The target is a GreA/GreB family elongation factor from Pseudomonas typographi. Its site combines a helical face, where nonpolar and charged side chains sit close together, with a neighbouring, largely hydrophobic patch.

Target sequence: MNKPLLIAQIIATLEQDHQVALRSVQTAREAATHEQSKAENKYDTRGLEASYLAHGQARRLEEISQALARYRTWTPAEHDPALGIRVGDLLRLAGPGGQPQWLFLGLDAAGLTLVAEFGPCTVITTQSPLGQALRGQGEGDNVSLALAGGVRAYSILEVY

The starting design is a three-helix minibinder of 67 residues: SSIREYYIYALKIIADMQSSPDGKENESLAERLLALARELMEGEDVEEVKRRIEEAIEELEERKIFI

Predicted starting complex, target first:
Amino acid sequence: MNKPLLIAQIIATLEQDHQVALRSVQTAREAATHEQSKAENKYDTRGLEASYLAHGQARRLEEISQALARYRTWTPAEHDPALGIRVGDLLRLAGPGGQPQWLFLGLDAAGLTLVAEFGPCTVITTQSPLGQALRGQGEGDNVSLALAGGVRAYSILEVY
Amino acid sequence: SSIREYYIYALKIIADMQSSPDGKENESLAERLLALARELMEGEDVEEVKRRIEEAIEELEERKIFI
Repeated sequence: MNKPLLIAQIIATLEQDHQVALRSVQTAREAATHEQSKAENKYDTRGLEASYLAHGQARRLEEISQALARYRTWTPAEHDPALGIRVGDLLRLAGPGGQPQWLFLGLDAAGLTLVAEFGPCTVITTQSPLGQALRGQGEGDNVSLALAGGVRAYSILEVY
Repeated sequence: SSIREYYIYALKIIADMQSSPDGKENESLAERLLALARELMEGEDVEEVKRRIEEAIEELEERKIFI
């Protein structure tokens, strides 16, 4: 498995998204300022809406920048079966329906979709219930999540 | 009003969705949620619009379990 290539793709994707986010922040701030300067919008929902959306876009730009800084200086250790799954490991997981998928347990940017030679791969982090449950597990282990809709079980097929 | 409070709640969720590095992946869901929030403030079919908003939020929360 070529982990350096996965990390390079994460960085390249985030660099692309960073450029888009820069323009989105400028557009959102201009829209929010425009709506707030209108007397009618000062007291209605459009000014409030524009303000929330501008704030969300500014936060996104910051989070992308932080994720880039983390990934650019990171060299993950090789998987160590004695330690189990940890940040930097690539895994193949089967969900309740039995369909396998590839997950990379990364530093940041949860949800990012990568395209690798083995197929699509989703970045996850330890901030999610699934990410937390995977820590310390290994190949052949099952993890179960106790959710409002019942127990959801996953099988760990491969770890790299 | 309770409608306005619910509208603000939806806006906060949209802003949070947009704030993450994977905001691009959530863009279509955020756009749908924003359209529903605007429809809510028009005051027609309020209970149906609220139901559709809750469905969109559930879709988001399901994703957060995974990633």

Every structure and outcome here is predicted, and none has been measured. Each trial makes one or two swaps in the working design, meaning the best design so far.

Q: What happens with I67Q, at the binder's C-terminal tip?

A: Predicted binding is greatly reduced. I67 rests against target A110 and G111 and shares a backbone hydrogen bond with target T125. Glutamine could make the same backbone bond, so the likely problem is a polar amide replacing a hydrocarbon side chain. The variant cannot be placed reliably on the target, and the swap is dropped.

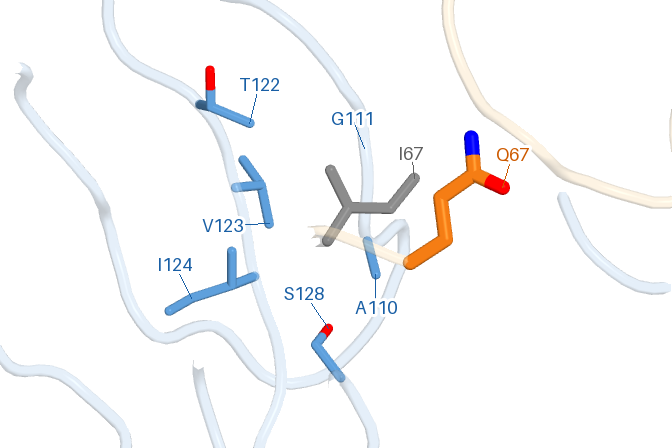
I67Q near target A110, G111 and I124, with the old side chain gray, the new one orange and target residues blue. These views use one predicted model apiece and draw its polar contacts as dashes; the discussion ignores those that don't recur across predictions.

Q: How does the design fare with A15W in helix 1 and I65M in helix 3?

A: The pair brings a predicted loss and is set aside. Binder A15 only grazes target Y52 and G56, whereas tryptophan lies against H55, G56 and R59. Meanwhile binder I8 and L11 lose target L48, which suggests that the bulky ring shifts helix 1. M65 keeps isoleucine's contacts with target P129, L130 and L147, though this trial cannot separate the two swaps.

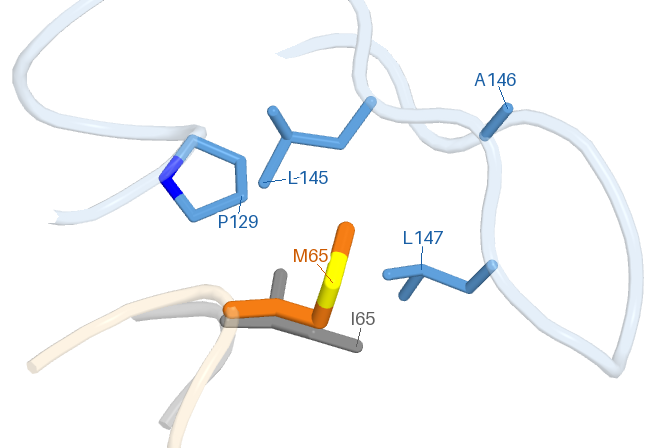
I65M beside target P129, L145 and L147.

Q: What about S20W, in the loop after helix 1, with R38E in helix 2?

A: The predicted effect is negative, so the working design stands. Binder R38 forms a salt bridge with target E49, despite lying near the target's positive R46. Glutamate turns that bridge into a meeting of like charges. W20 also gives up the backbone hydrogen bond that S20 makes to target R60. Either change could account for the loss.

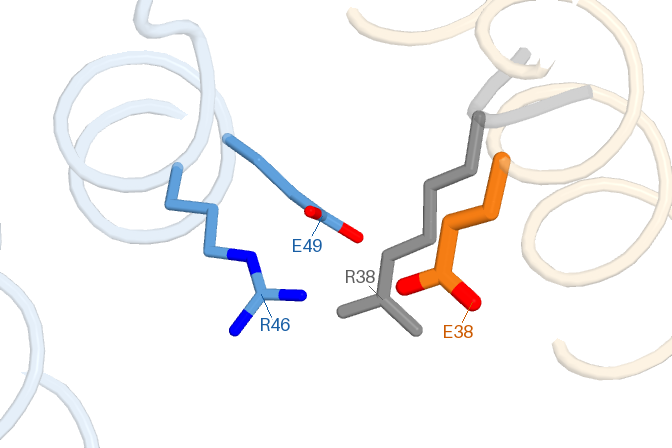
R38E with target R46 and E49.

Q: Suppose A15M is combined with R63K in helix 3. What follows?

A: A large predicted loss follows, and neither swap is kept. Binder R63 donates a hydrogen bond to the backbone of target G111, which the shorter lysine may not reproduce. Methionine adds bulk where alanine faces target Y52 and G56. With no dependable model of this complex, both explanations are conjecture.

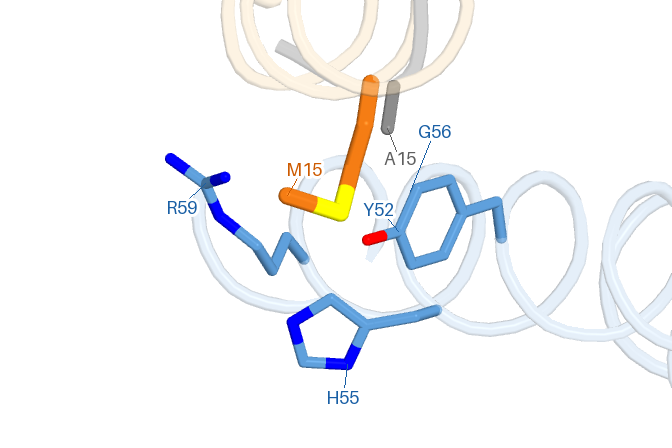
A15M among target Y52, H55, G56 and R59.

Q: What do L11A in helix 1 and G23R at the start of helix 2 do?

A: They are predicted to be very harmful and are discarded. Binder L11 nestles among target L48, E49 and Y52, a space alanine is probably too small to fill. G23 lies at the edge of target R60, where an arginine could meet repulsion. The variant's placement is too uncertain to confirm either idea.

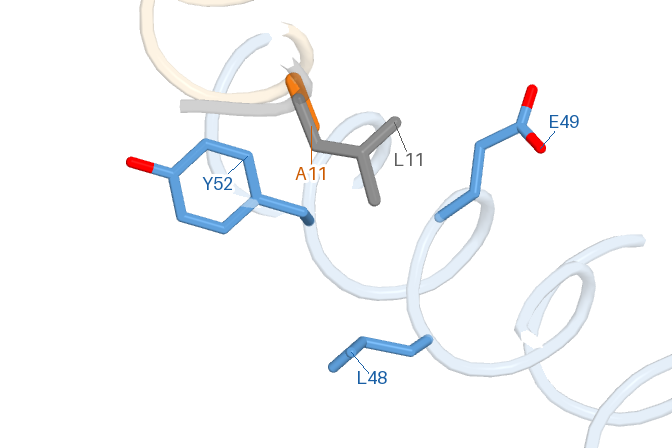
L11A facing target L48, E49 and Y52.

Q: How about I8Y in helix 1 together with I67L?

A: Predicted binding is sharply reduced, and both isoleucines stay. Binder I8 touches target L48 and Y52, while I67 covers target A110 and G111. Tyrosine is larger and leucine branches differently, so shape may matter as much as hydrophobicity, but no trustworthy arrangement emerges to show their contacts.

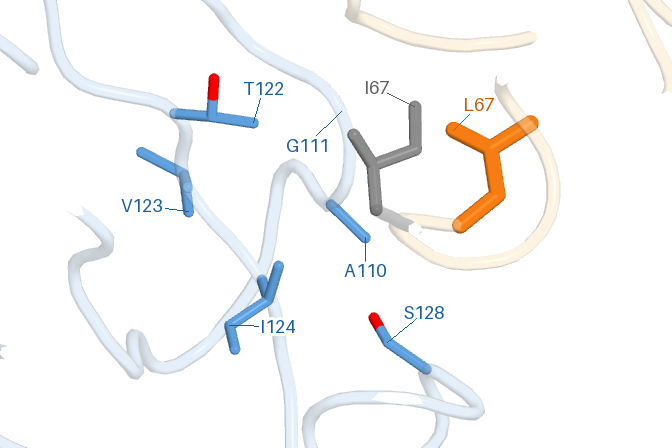
I67L near target A110, G111 and I124.

Q: What comes of P21K in the loop and R38Y in helix 2?

A: The predicted effect is strongly negative, so the pair is left behind. Binder P21 sits against target E63 and A109, and its ring probably stiffens the loop in a way lysine cannot. Tyrosine lacks the charge for R38's salt bridge with target E49. These are inferences from the old contacts, since the new complex is not reliably modelled.

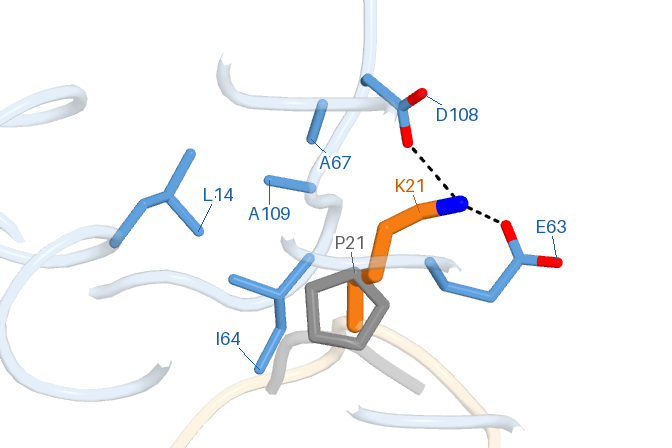
P21K with target E63, I64, D108 and A109.

Q: What is the effect of A15G alone?

A: It is predicted to diminish binding, and alanine is retained. Both residues merely brush target Y52 and G56, so local contacts explain little. Farther away, binder S19, R63 and I67 lose their hydrogen bonds to the backbone of target R60, G111 and T125, respectively. Glycine is a poor helix former and may loosen helix 1.

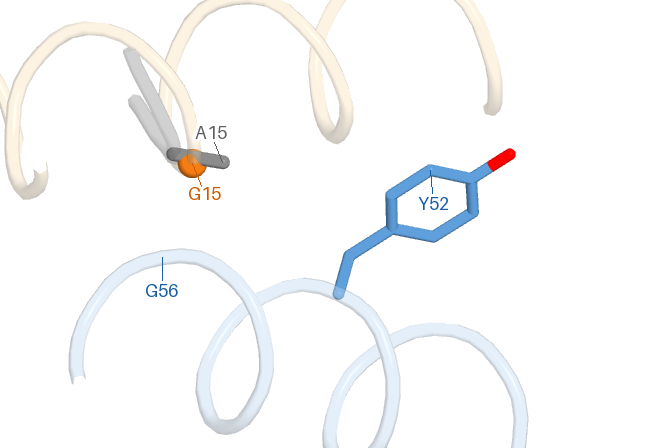
A15G opposite target Y52 and G56.

Q: Where do L11M and S19A, both in helix 1, take the design?

A: Predicted binding is improved, and both swaps enter the working design. L11 contacts target L48, E49 and Y52, while the flexible methionine trades L48 for L53, perhaps fitting this helical face better. A19 stays against target R59 without serine's backbone hydrogen bond to R60, and alanine generally favors a helix. Elsewhere, binder R4 gains target Y43, but binder R63 and I67 lose hydrogen bonds and I65 slips off target P129. Neither swap can be credited alone.

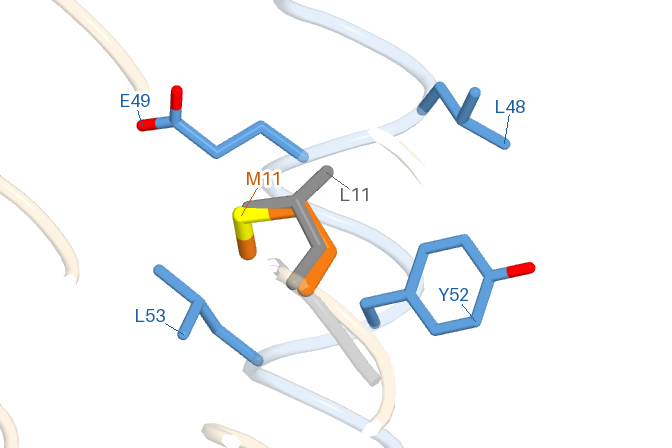
L11M among target L48, E49, Y52 and L53.

Q: What if E25G in helix 2 is paired with I65M?

A: The result is a predicted gain, and both are carried forward. Glycine gives up binder E25's hydrogen bond to target T113. M65 keeps the backbone bond with target L130 and the contact with L147, and restores contact with P129. Its neighbour F66 now reaches target L145 and L147. Fuller coverage of this hydrophobic patch is a plausible cause, although E25G may contribute.

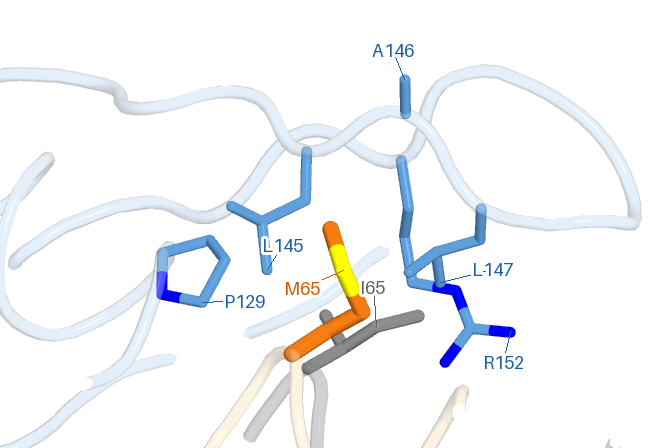
I65M with target P129, L145, L147 and R152.

Q: What does A15E do by itself?

A: It is predicted to boost binding and joins the working design. Alanine only skims target Y52, G56 and R59. Glutamate lies along Y52, H55 and R59, forming a hydrogen bond with H55 and a salt bridge with R59. It seems to supply both the reach and the charge that this part of the target helix can use.

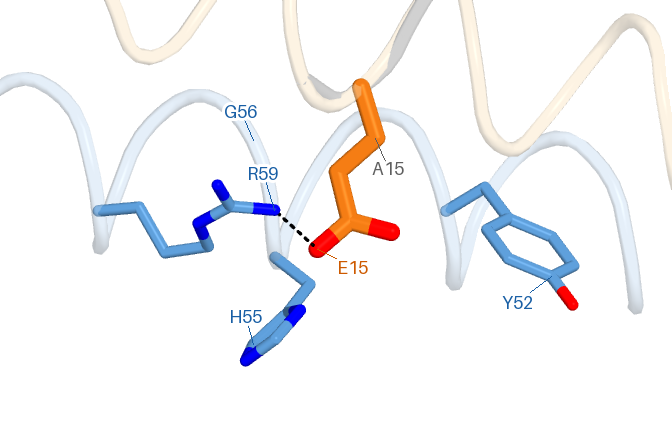
A15E facing target Y52, H55, G56 and R59.

Q: How do L34V in helix 2 and F66W in helix 3 turn out?

A: They bring a large predicted loss and are not adopted. Binder L34 leans on target E49, which the shorter valine hardly reaches. W66 keeps target S128, L130 and Y154, but exchanges L145 and L147 for L93, Q101 and L103. Binder Y7 also loses its hydrogen bond to E49. Both parts of the interface change, so the cause could lie in either.

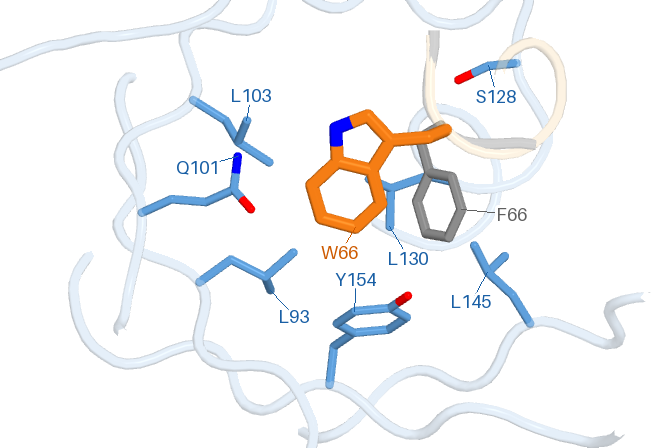
F66W among target L93, Q101, L103, L130, L145 and Y154.

Q: What happens when A19E accompanies I67L?

A: Predicted binding is greatly reduced, leaving the working design as it is. E19 adds a salt bridge with target R59, but binder E15 loses its close fit against that arginine, as though the glutamates compete. L67 holds target G111 and lets go of A110. A new salt bridge does not guarantee a better design.

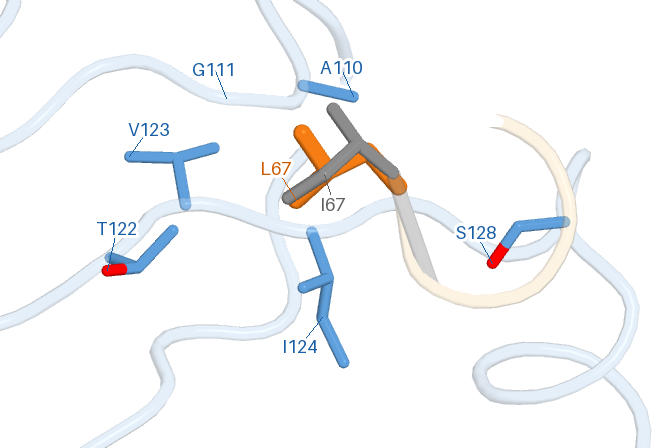
I67L beside target A110, G111 and I124.

Q: And A19D with E62D in helix 3?

A: This pair is predicted to be very harmful and is rejected. Binder E62 forms a salt bridge with target R152, which aspartate, one carbon shorter, may struggle to reach. A19 rests against target R59, and although aspartate offers the opposite charge, it suits a helix less well. The variant has no reliable bound position against which to check this.

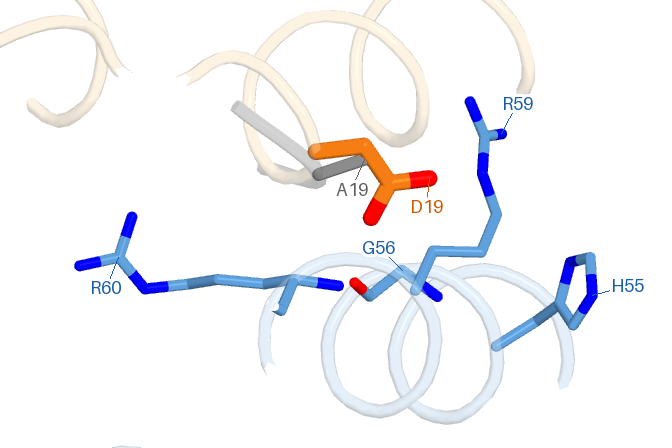
A19D, overlaid on the earlier design's pose, with target H55, G56, R59 and R60.

Q: What is the outcome of R4S, near the start of helix 1?

A: The predicted effect is negative, so arginine stays. R4 makes only glancing contact with target T45 and L48, and serine makes none that persists. Binder I8 also loses L48, M41 loses T45, and F66 loses its bond to target S128, although I67 regains its bond with target T125. A peripheral residue may thus help seat its neighbours.

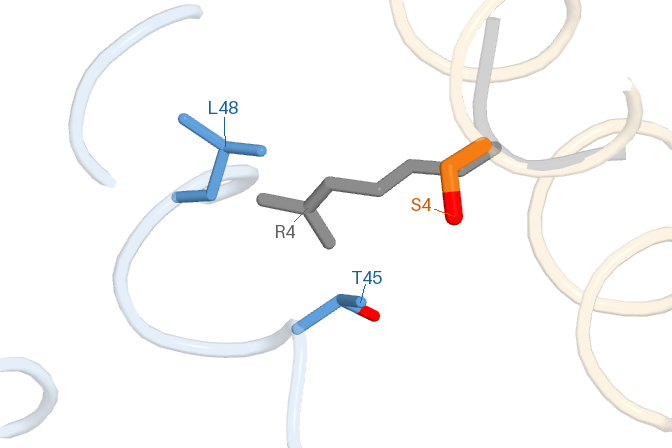
R4S near target T45 and L48.

Q: How does E15W compare with the working design?

A: It is predicted to diminish binding greatly, and glutamate remains. Tryptophan lies against target H55, G56 and R59, but forfeits the Y52 contact, the hydrogen bond to H55 and the salt bridge with R59. Bulk appears to be no substitute for matched polar chemistry here.

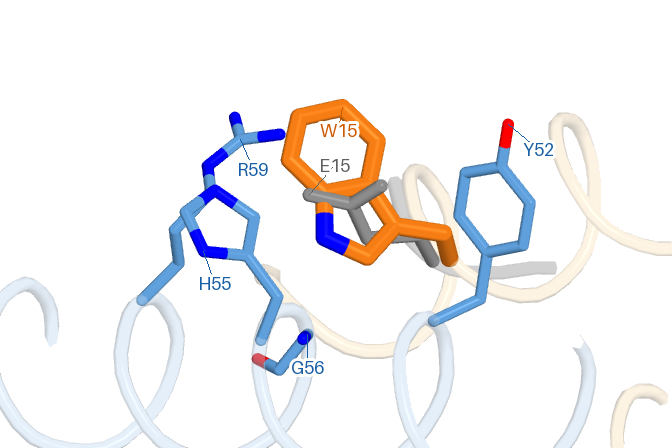
E15W with target Y52, H55, G56 and R59.

Q: What results from Y7H and M11R, a turn apart on helix 1?

A: There is a large predicted loss, and neither is kept. Binder Y7 hydrogen-bonds to target E49 and the backbone of T45, whereas histidine only brushes L48. R11 makes no lasting contact in place of methionine's fit against target E49, Y52 and L53, despite E49's opposite charge. Binder E15 also loses Y52 and its bond to H55, suggesting that helix 1 is displaced.

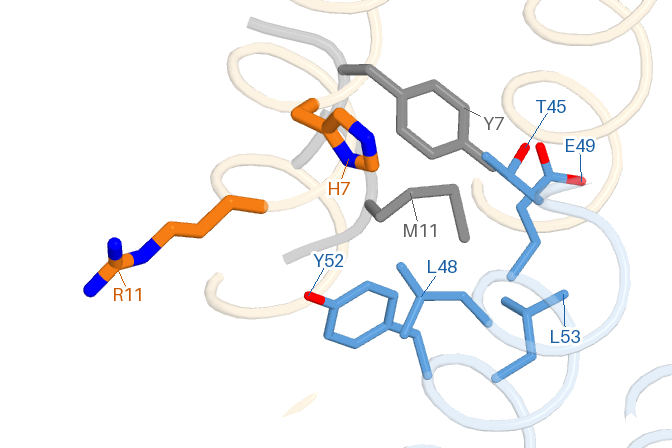
Y7H and M11R opposite target T45, L48, E49, Y52 and L53.

The best design overall carries L11M, A15E, S19A, E25G and I65M. Its predicted binding is greatly improved over the start, and its interface is modelled with confidence.

Final sequence: SSIREYYIYAMKIIEDMQASPDGKGNESLAERLLALARELMEGEDVEEVKRRIEEAIEELEERKMFI

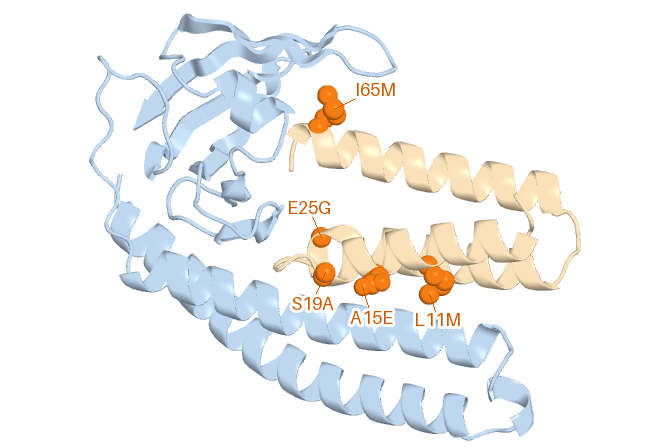
The whole final complex, with the target pale blue, the binder pale orange and side chains that differ from the start as orange spheres.

What, then, does this target want from a binder? Along its helical face, the predictions favor a hydrogen-bonding tyrosine at binder position 7 for target T45 and E49, a flexible hydrophobic residue at 11 for Y52 and L53, and glutamate at 15 for H55 and R59. That glutamate has the clearest support, because single swaps isolate it. Paired swaps suggest keeping a small alanine at 19, proline at 21, and leucine at 34 and arginine at 38 beside target E49.

Around the hydrophobic patch, the predictions favor methionine at binder position 65 and phenylalanine at 66 over target P129, L130 and L147, isoleucine at 67 against A110 and G111, and glutamate at 62 reaching R152. They argue against glycine or tryptophan at 15, glutamine at 67 and serine in place of binder R4. Less certainly, since these swaps come in pairs, they also disfavor a tiny or charged residue at 11, an acid at 19, leucine at 67 and the loss of positive charge at 38.